The target is a bacterial methylated-DNA-[protein]-cysteine S-methyltransferase DNA binding domain-containing protein.

Target sequence: MELQEDLIVDIKVSQVGFFGTSGKMLLPSQAVVATLIAKIPERQIITTDLLRKKLAEQFEVQGTCPVTMKKALRAIAHDATQNVPYWRVIKQNGELMAYYPGGTQEQAALLSKEGFEIDMERKTPRVKNFKSNLIRF

Starting minibinder sequence: NSKFKSVKEYLKFWDFFFENFKMKIKAKGKIKKDPDDLTAGELWELFDKNDPVLDELYEEFLASQ

Backbone model:
Amino acid sequence: MELQEDLIVDIKVSQVGFFGTSGKMLLPSQAVVATLIAKIPERQIITTDLLRKKLAEQFEVQGTCPVTMKKALRAIAHDATQNVPYWRVIKQNGELMAYYPGGTQEQAALLSKEGFEIDMERKTPRVKNFKSNLIRF
Amino acid sequence: NSKFKSVKEYLKFWDFFFENFKMKIKAKGKIKKDPDDLTAGELWELFDKNDPVLDELYEEFLASQ
Repeated sequence: MELQEDLIVDIKVSQVGFFGTSGKMLLPSQAVVATLIAKIPERQIITTDLLRKKLAEQFEVQGTCPVTMKKALRAIAHDATQNVPYWRVIKQNGELMAYYPGGTQEQAALLSKEGFEIDMERKTPRVKNFKSNLIRF
Repeated sequence: NSKFKSVKEYLKFWDFFFENFKMKIKAKGKIKKDPDDLTAGELWELFDKNDPVLDELYEEFLASQ
């Protein structure tokens, strides 16, 4: 289950290695993640690290919890009533998401309809030249 | 509506995740160097590339409660 409210917590000393700094981290609600995803236009994409960076920037904190964001993203992708372009979110290295509905094959089909070229020759499919199509908020 | 989904339980899982992720990734054979030598960037790339690890740590967390 994903959070109903955004939470801001301290980055513990033992966690500094994961964020590269001390300070605060955001545990984003599903609603906040969905709102950002809804802004991604056709033919544009975002990577998971950039989505976390944008959320941290919006909340003026040093990091966004990647586990909370992943849970939110998984829930959004499987909720047909959300009606947001979740398939336009890809992994940091350009790989597609196995946990989306229909797996990487369905995400590849959705992105191909938007004009993206997908490298299907790898174990995990990935978007070719994805950096040229990253959204600029 | 799970009782685990309370904010307090969620934060406990976070502590468990941060304490155990490095060794889990090493145990799965995903790195060959000392986990304590991983940079933040390497840690999140490994997290991003290894989706099953999150679910496995969650199951281990539940078993430890």

Every structure and every effect on binding described here is a computed estimate, presumably reasonable but never measured.

The first variant changes binder phenylalanine 17 to methionine and lysine 49 to tyrosine. Phe17, in helix 1, rests against target Val67, while Lys49, in helix 2, only grazes target Lys91, Asn93 and Glu95. The variant ranks lower than the starting design, which remains the template, the best design so far and the basis for further mutations. It cannot be placed reliably on the target. Losing the aromatic ring beside Val67 may matter, but either mutation could be responsible.

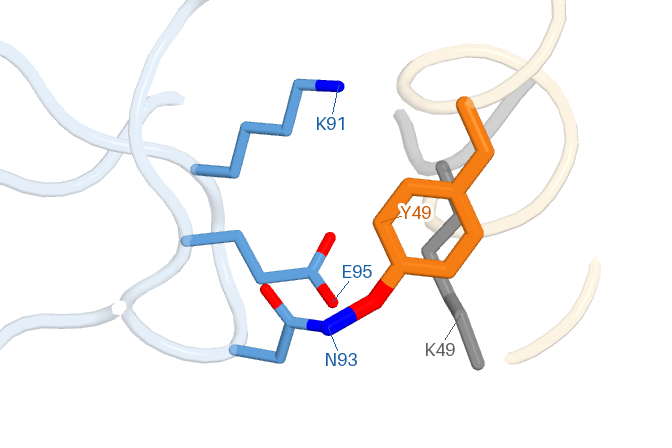
Binder lysine 49 to tyrosine near target Lys91, Asn93 and Glu95, with the old side chain gray, the new one orange and target residues blue. Only one of the repeated predictions is pictured each time, with dashes for its possible hydrogen bonds; the text counts only contacts that most of the models share.

Binder leucine 11 to alanine shortens a helix 1 side chain that lightly brushes target Val9 and Leu27. Predicted binding is weaker, and the binder's position becomes uncertain. Such faint contacts hardly explain the loss, though leucine may help support the binder's own fold.

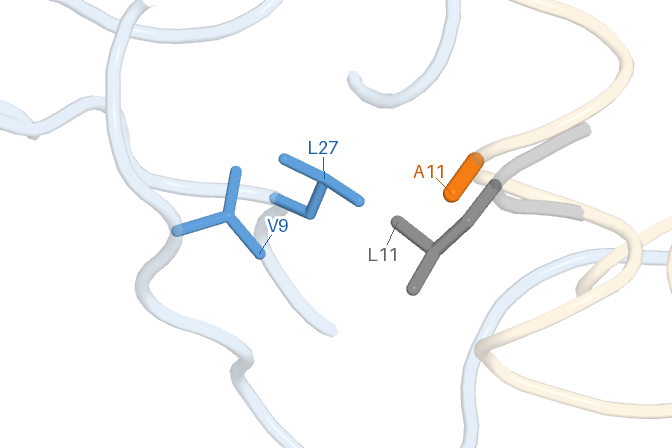
Binder leucine 11 to alanine, overlaid on the template's pose, with target Val9 and Leu27.

The next variant combines binder leucine 43 to arginine with aspartate 55 to glycine. Leu43, in helix 2, lies against target Phe18, and Asp55, in helix 3, forms a salt bridge with target Arg74. The predicted effect is negative, with no dependable model of the complex. Arginine puts a charge at a hydrophobic contact, while glycine removes the bridging carboxylate and may loosen the helix, so both are plausible causes.

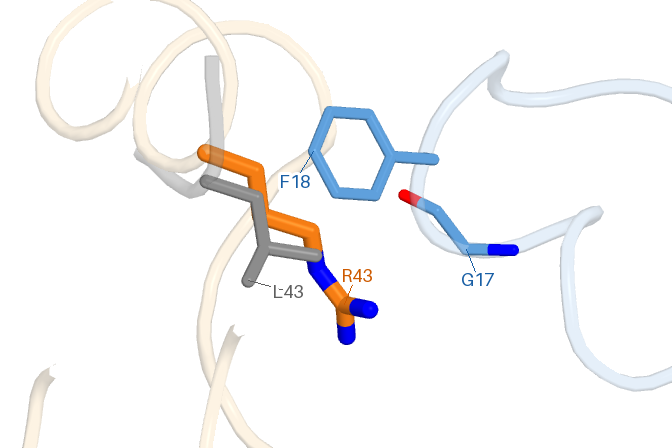
Binder leucine 43 to arginine beside target Gly17 and Phe18.

Binder leucine 43 to threonine alters the same contact with target Phe18, this time alongside lysine 5 to serine, at a loop position with no lasting target contact. The ranking is essentially unchanged, and the template is kept. Thr43 still meets the target ring and Ser5 stays out of the interface, suggesting that a smaller, uncharged side chain can serve at position 43.

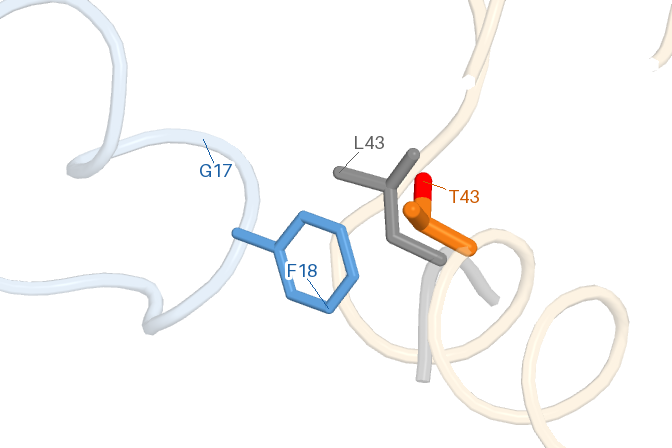
Binder leucine 43 to threonine beside target Gly17 and Phe18.

Binder phenylalanine 21 to arginine and phenylalanine 47 to isoleucine come together. From helix 1, Phe21 touches target Phe18; from helix 2, Phe47 covers target Pro66, Val67 and Lys70. This variant is expected to be a much weaker binder, and no clear binding arrangement emerges. Aromatic cover of these largely nonpolar surfaces probably matters, although the two rings' roles cannot be separated.

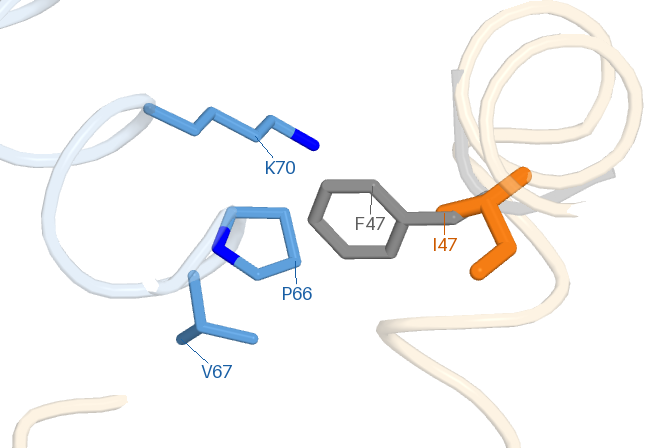
Binder phenylalanine 47 to isoleucine with target Pro66, Val67 and Lys70.

In helix 1, binder valine 7 to lysine replaces a residue that leans on target Leu7. Predicted binding is about the same, so valine stays. Lys7 keeps the contact, presumably through its hydrocarbon stem. Elsewhere, binder Trp14 reaches target Met25 and binder Leu54 reaches target Lys71, without evident benefit.

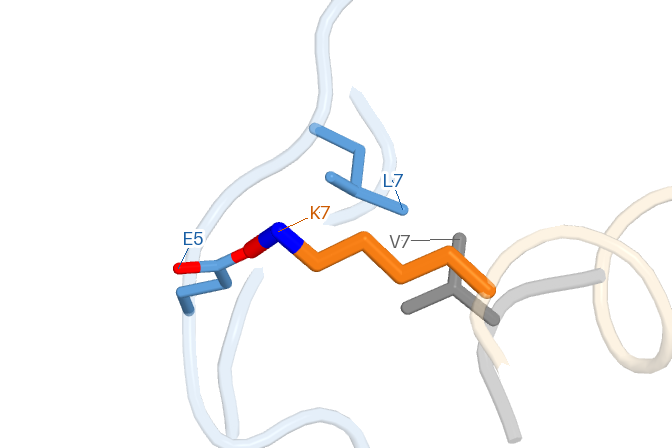
Binder valine 7 to lysine near target Glu5 and Leu7.

Neighbors in binder helix 2 change next: leucine 43 to methionine and tryptophan 44 to asparagine. Both original residues touch target Phe18, and Trp44 also hydrogen bonds to its backbone and contacts target Phe19 and Pro66. The variant ranks higher and becomes the template. Met43 spans target Gly17 and Phe18. Asn44 gives up target Phe19 and Pro66 but preserves the interactions with Phe18 and adds a hydrogen bond to target Arg52. Nearby, binder Ala40 now meets target Phe19, and binder Phe47 meets target Phe18. A flexible hydrophobic chain beside a small amide may suit this boundary between aromatic and charged surface, though neither mutation can be credited alone.

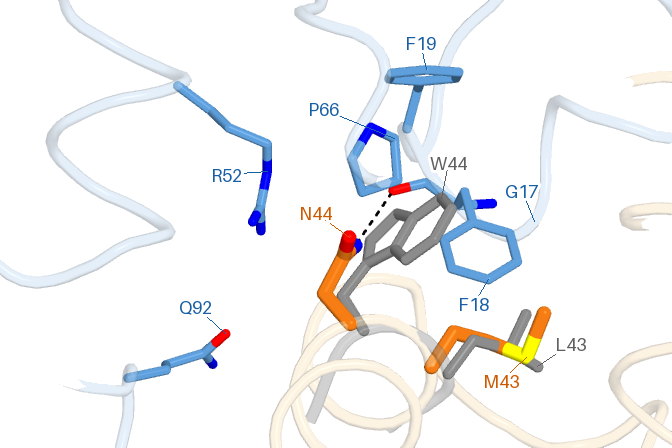
Binder tryptophan 44 to asparagine and leucine 43 to methionine with target Gly17, Phe18, Phe19, Arg52 and Pro66.

Binder asparagine 44 to glutamate then replaces the amide that links to target Arg52 and the target Phe18 backbone. Against the new template, the predicted effect is negative. Glu44 forms a salt bridge with Arg52 but lets go of Phe18, and binder Phe17 and Ala40 lose their respective contacts with target Phe18 and Phe19. Pairing charges apparently does not make up for a looser fit around the aromatic patch.

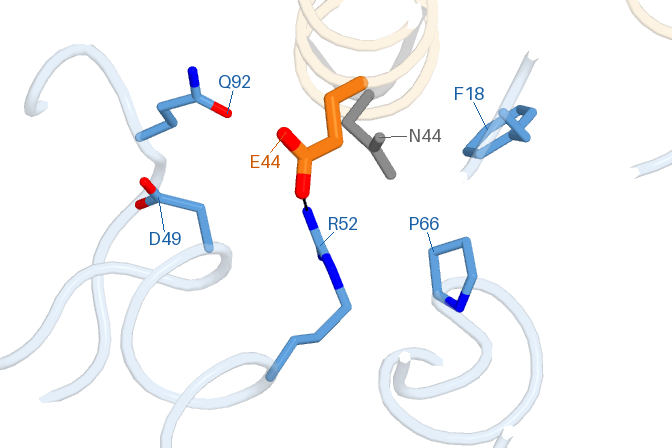
Binder asparagine 44 to glutamate with target Phe18, Asp49 and Arg52.

Another variant carries binder tyrosine 10 to glutamate and methionine 43 to proline. Tyr10, in helix 1, touches target Leu27 and hydrogen bonds to target Thr68, while Met43 covers target Gly17 and Phe18. Predicted binding is far weaker, and the binder has no trustworthy placement. Proline, which lacks a backbone amide hydrogen, may distort helix 2, and a charge near Leu27 could add to the cost.

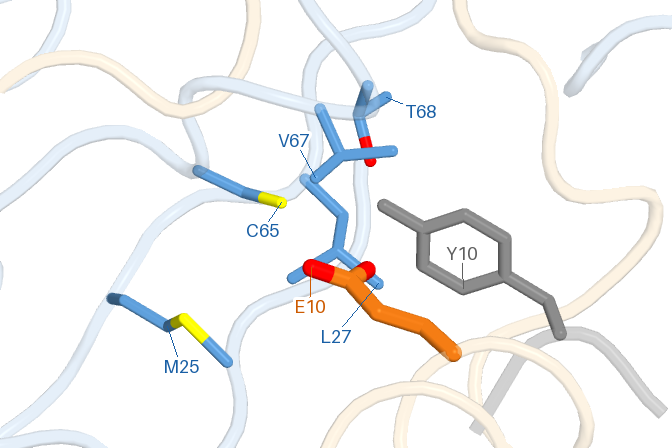
Binder tyrosine 10 to glutamate, overlaid on the template's pose, with target Leu27, Val67 and Thr68.

Binder tryptophan 14 to phenylalanine reduces a helix 1 ring that sits against target Met25, Cys65, Pro66 and Val67. The result is expected to be a stronger binder, and the mutation is carried forward. Phe14 retains target Cys65 and Val67 and exchanges the others for Leu27 and Thr68. Binder Phe18 gains target Cys65 and binder Tyr10 gains target Lys71, although binder Val7 and Leu54 lose contacts. The smaller ring probably lets helix 1 settle more comfortably on this patch.

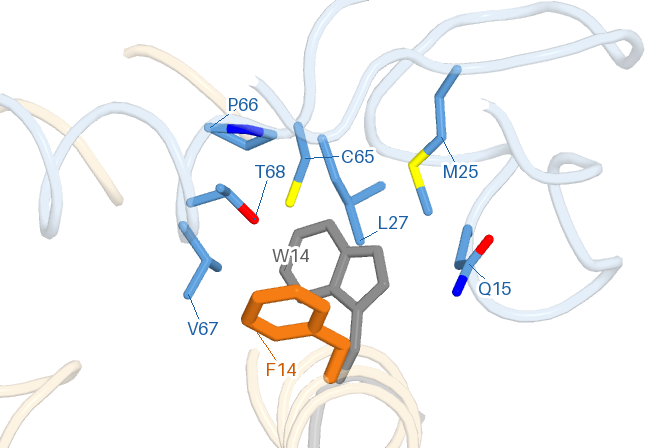
Binder tryptophan 14 to phenylalanine among target Met25, Leu27, Cys65, Pro66, Val67 and Thr68.

Back in helix 2, binder methionine 43 to alanine is paired with glutamate 45 to histidine. Met43 lies over target Gly17 and Phe18, whereas Glu45 only skims target Gln92 and Asn93. This variant ranks far lower, and its contacts cannot be modelled with confidence. Alanine may be too short to reach the ring that leucine, threonine and methionine all touch, but a contribution from histidine cannot be excluded.

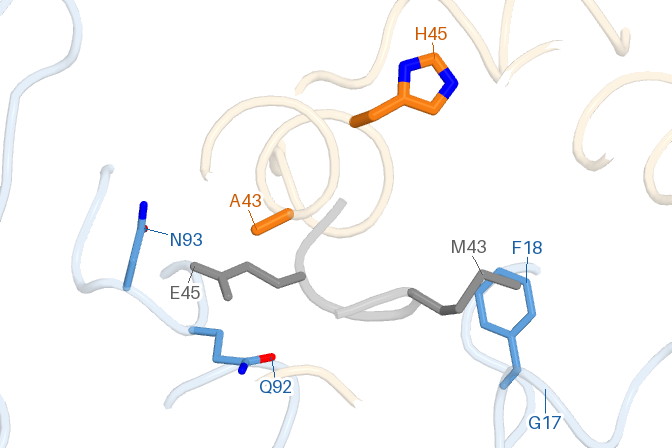
Binder methionine 43 to alanine and glutamate 45 to histidine, overlaid on the template's pose, with target Gly17, Phe18, Gln92 and Asn93.

Binder lysine 3 to isoleucine accompanies tyrosine 10 to glutamine. Lys3, in the N-terminal loop, scarcely reaches target Met1, and Tyr10 in this template contacts target Leu3, Thr68 and Lys71. The predicted effect is neutral, and neither mutation is kept. Ile3 just brushes target Glu2, and Gln10 does the same with target Met1 and Leu3. Tyrosine therefore seems dispensable here, perhaps because binder Val7 and Leu54 compensate by regaining target Leu7 and Val67, respectively.

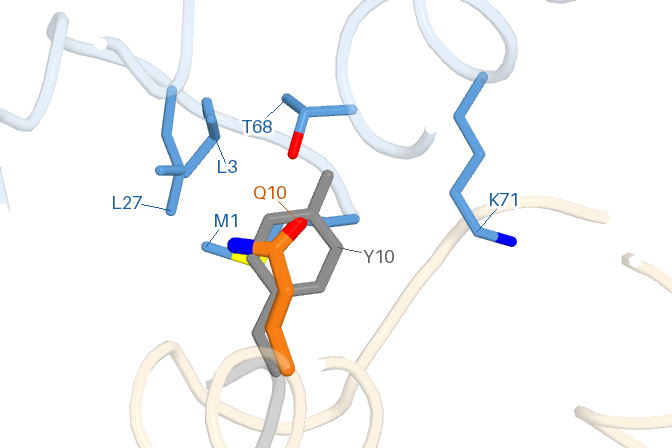
Binder tyrosine 10 to glutamine with target Met1, Leu3, Thr68 and Lys71.

Binder tyrosine 10 to methionine removes that same ring, now together with aspartate 48 to tyrosine. Asp48, in helix 2, hydrogen bonds with target Thr48 and the target Gln92 backbone, and through its own backbone with target Lys91. The predicted effect is strongly negative, leaving the bound geometry unresolved. Since position 10 tolerates glutamine, the likelier cause is a bulky ring disrupting the polar network at position 48, though this pair does not prove it.

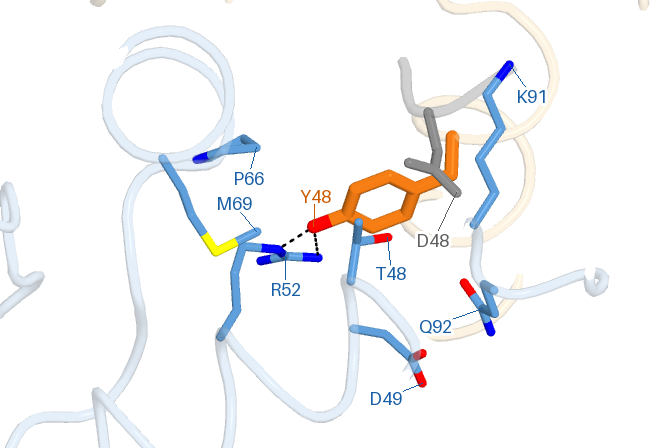
Binder aspartate 48 to tyrosine with target Thr48, Arg52, Lys91 and Gln92.

Next come binder phenylalanine 18 to valine, in helix 1, and leucine 54 to proline, in helix 3. The binder's Phe18 contacts the target's Gln15, Phe18 and Cys65, and Leu54 rests on target Lys70. The pair ranks far below the template. Val18 touches target Ser14, Gln15 and Phe18 but misses Cys65, and Pro54 hardly reaches Lys70. Binder Phe14 also shifts from target Leu27 toward Gln15 and Phe19. Shorter reach at position 18, a disturbed helix 3, or both could account for the drop.

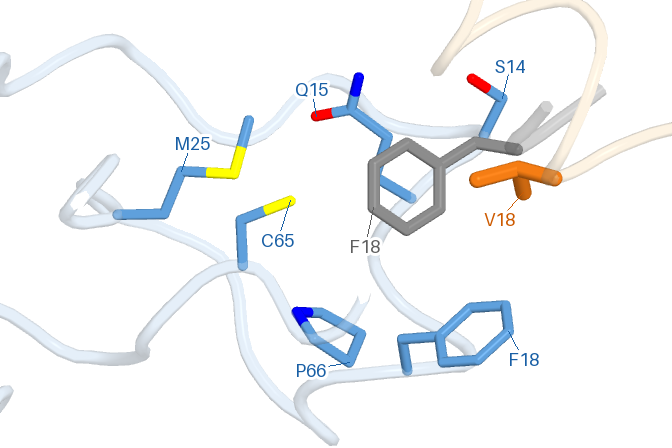
Binder phenylalanine 18 to valine with target Ser14, Gln15, Phe18 and Cys65.

Binder serine 2 to leucine is combined with phenylalanine 14 to methionine. Ser2, in the N-terminal loop, makes only glancing contact with target Met1 and Lys71, while Phe14 covers target Leu27, Cys65, Val67 and Thr68. Predicted binding is stronger, and both mutations enter the template. Leu2 lies along target Lys71 and hydrogen bonds to it through the binder backbone, and binder Asn1 now engages target Lys71 and Arg74. Met14 keeps only Cys65 and Val67 of the old patch. A better anchored N-terminus is a plausible explanation, but the methionine may also contribute.

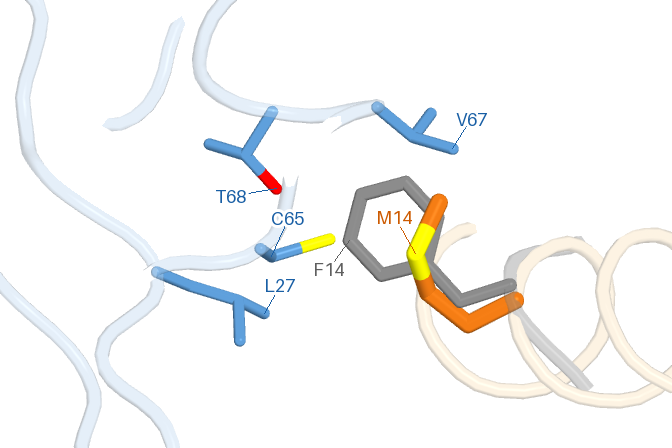
Binder phenylalanine 14 to methionine with target Leu27, Cys65, Val67 and Thr68.

Binder leucine 2 to phenylalanine and phenylalanine 18 to methionine alter, respectively, the contact with target Lys71 and those with target Gln15, Phe18, Cys65 and Pro66. The variant ranks about level with the template, which is retained. Phe2 still touches Lys71 but lacks the hydrogen bond, and binder Asn1 loses its hold. Met18 trades target Cys65 for Phe19, while binder Val7, Tyr10 and Asp15 pick up contacts. These gains and losses may roughly cancel.

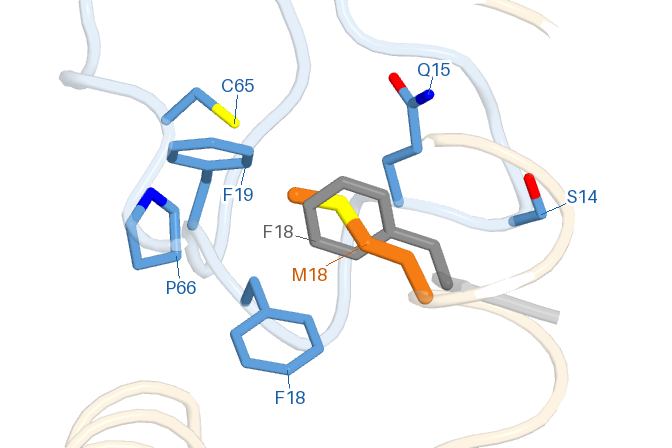
Binder phenylalanine 18 to methionine with target Gln15, Phe18, Phe19, Cys65 and Pro66.

The best design overall carries serine 2 to leucine, tryptophan 14 to methionine, leucine 43 to methionine and tryptophan 44 to asparagine. It ranks far higher than the start, and its interface is predicted with confidence.

Final sequence: NLKFKSVKEYLKFMDFFFENFKMKIKAKGKIKKDPDDLTAGEMNELFDKNDPVLDELYEEFLASQ

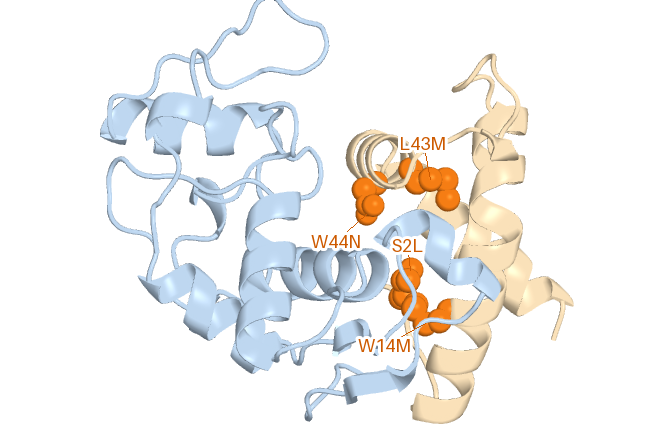
The whole final complex, with the target pale blue, the binder pale orange and side chains that differ from the start as orange spheres.

Taken together, the predictions favor a hydrophobic center that surrounds target Phe18 and covers target Cys65, Pro66 and Val67. Binder phenylalanines 17, 18, 21 and 47 supply much of it, with methionine apparently acceptable at 18. Binder position 14 does better with phenylalanine than with tryptophan, and methionine serves well there alongside Leu2. Position 43 appears to need an uncharged side chain that reaches target Phe18, with methionine next to Asn44 the best combination seen.

Around that center, the favored designs make specific polar contacts. Binder Asn44 links target Arg52 and the target Phe18 backbone, and binder Asp48 ties into target Thr48, Lys91 and Gln92. Binder Asp15, Asp51 and Asp55 pair with the target's basic Lys12, Lys70, Lys91 and Arg74, while the binder's N-terminus, with leucine at position 2, holds target Lys71.

The predictions argue against glutamate at binder position 44 and alanine at 11. With less certainty, because the mutations come in pairs, they also discourage proline or glycine in the contacting helices, arginine beside target Phe18, markedly smaller side chains in the hydrophobic center at 18, 43 or 47, and a bulky ring in place of binder Asp48.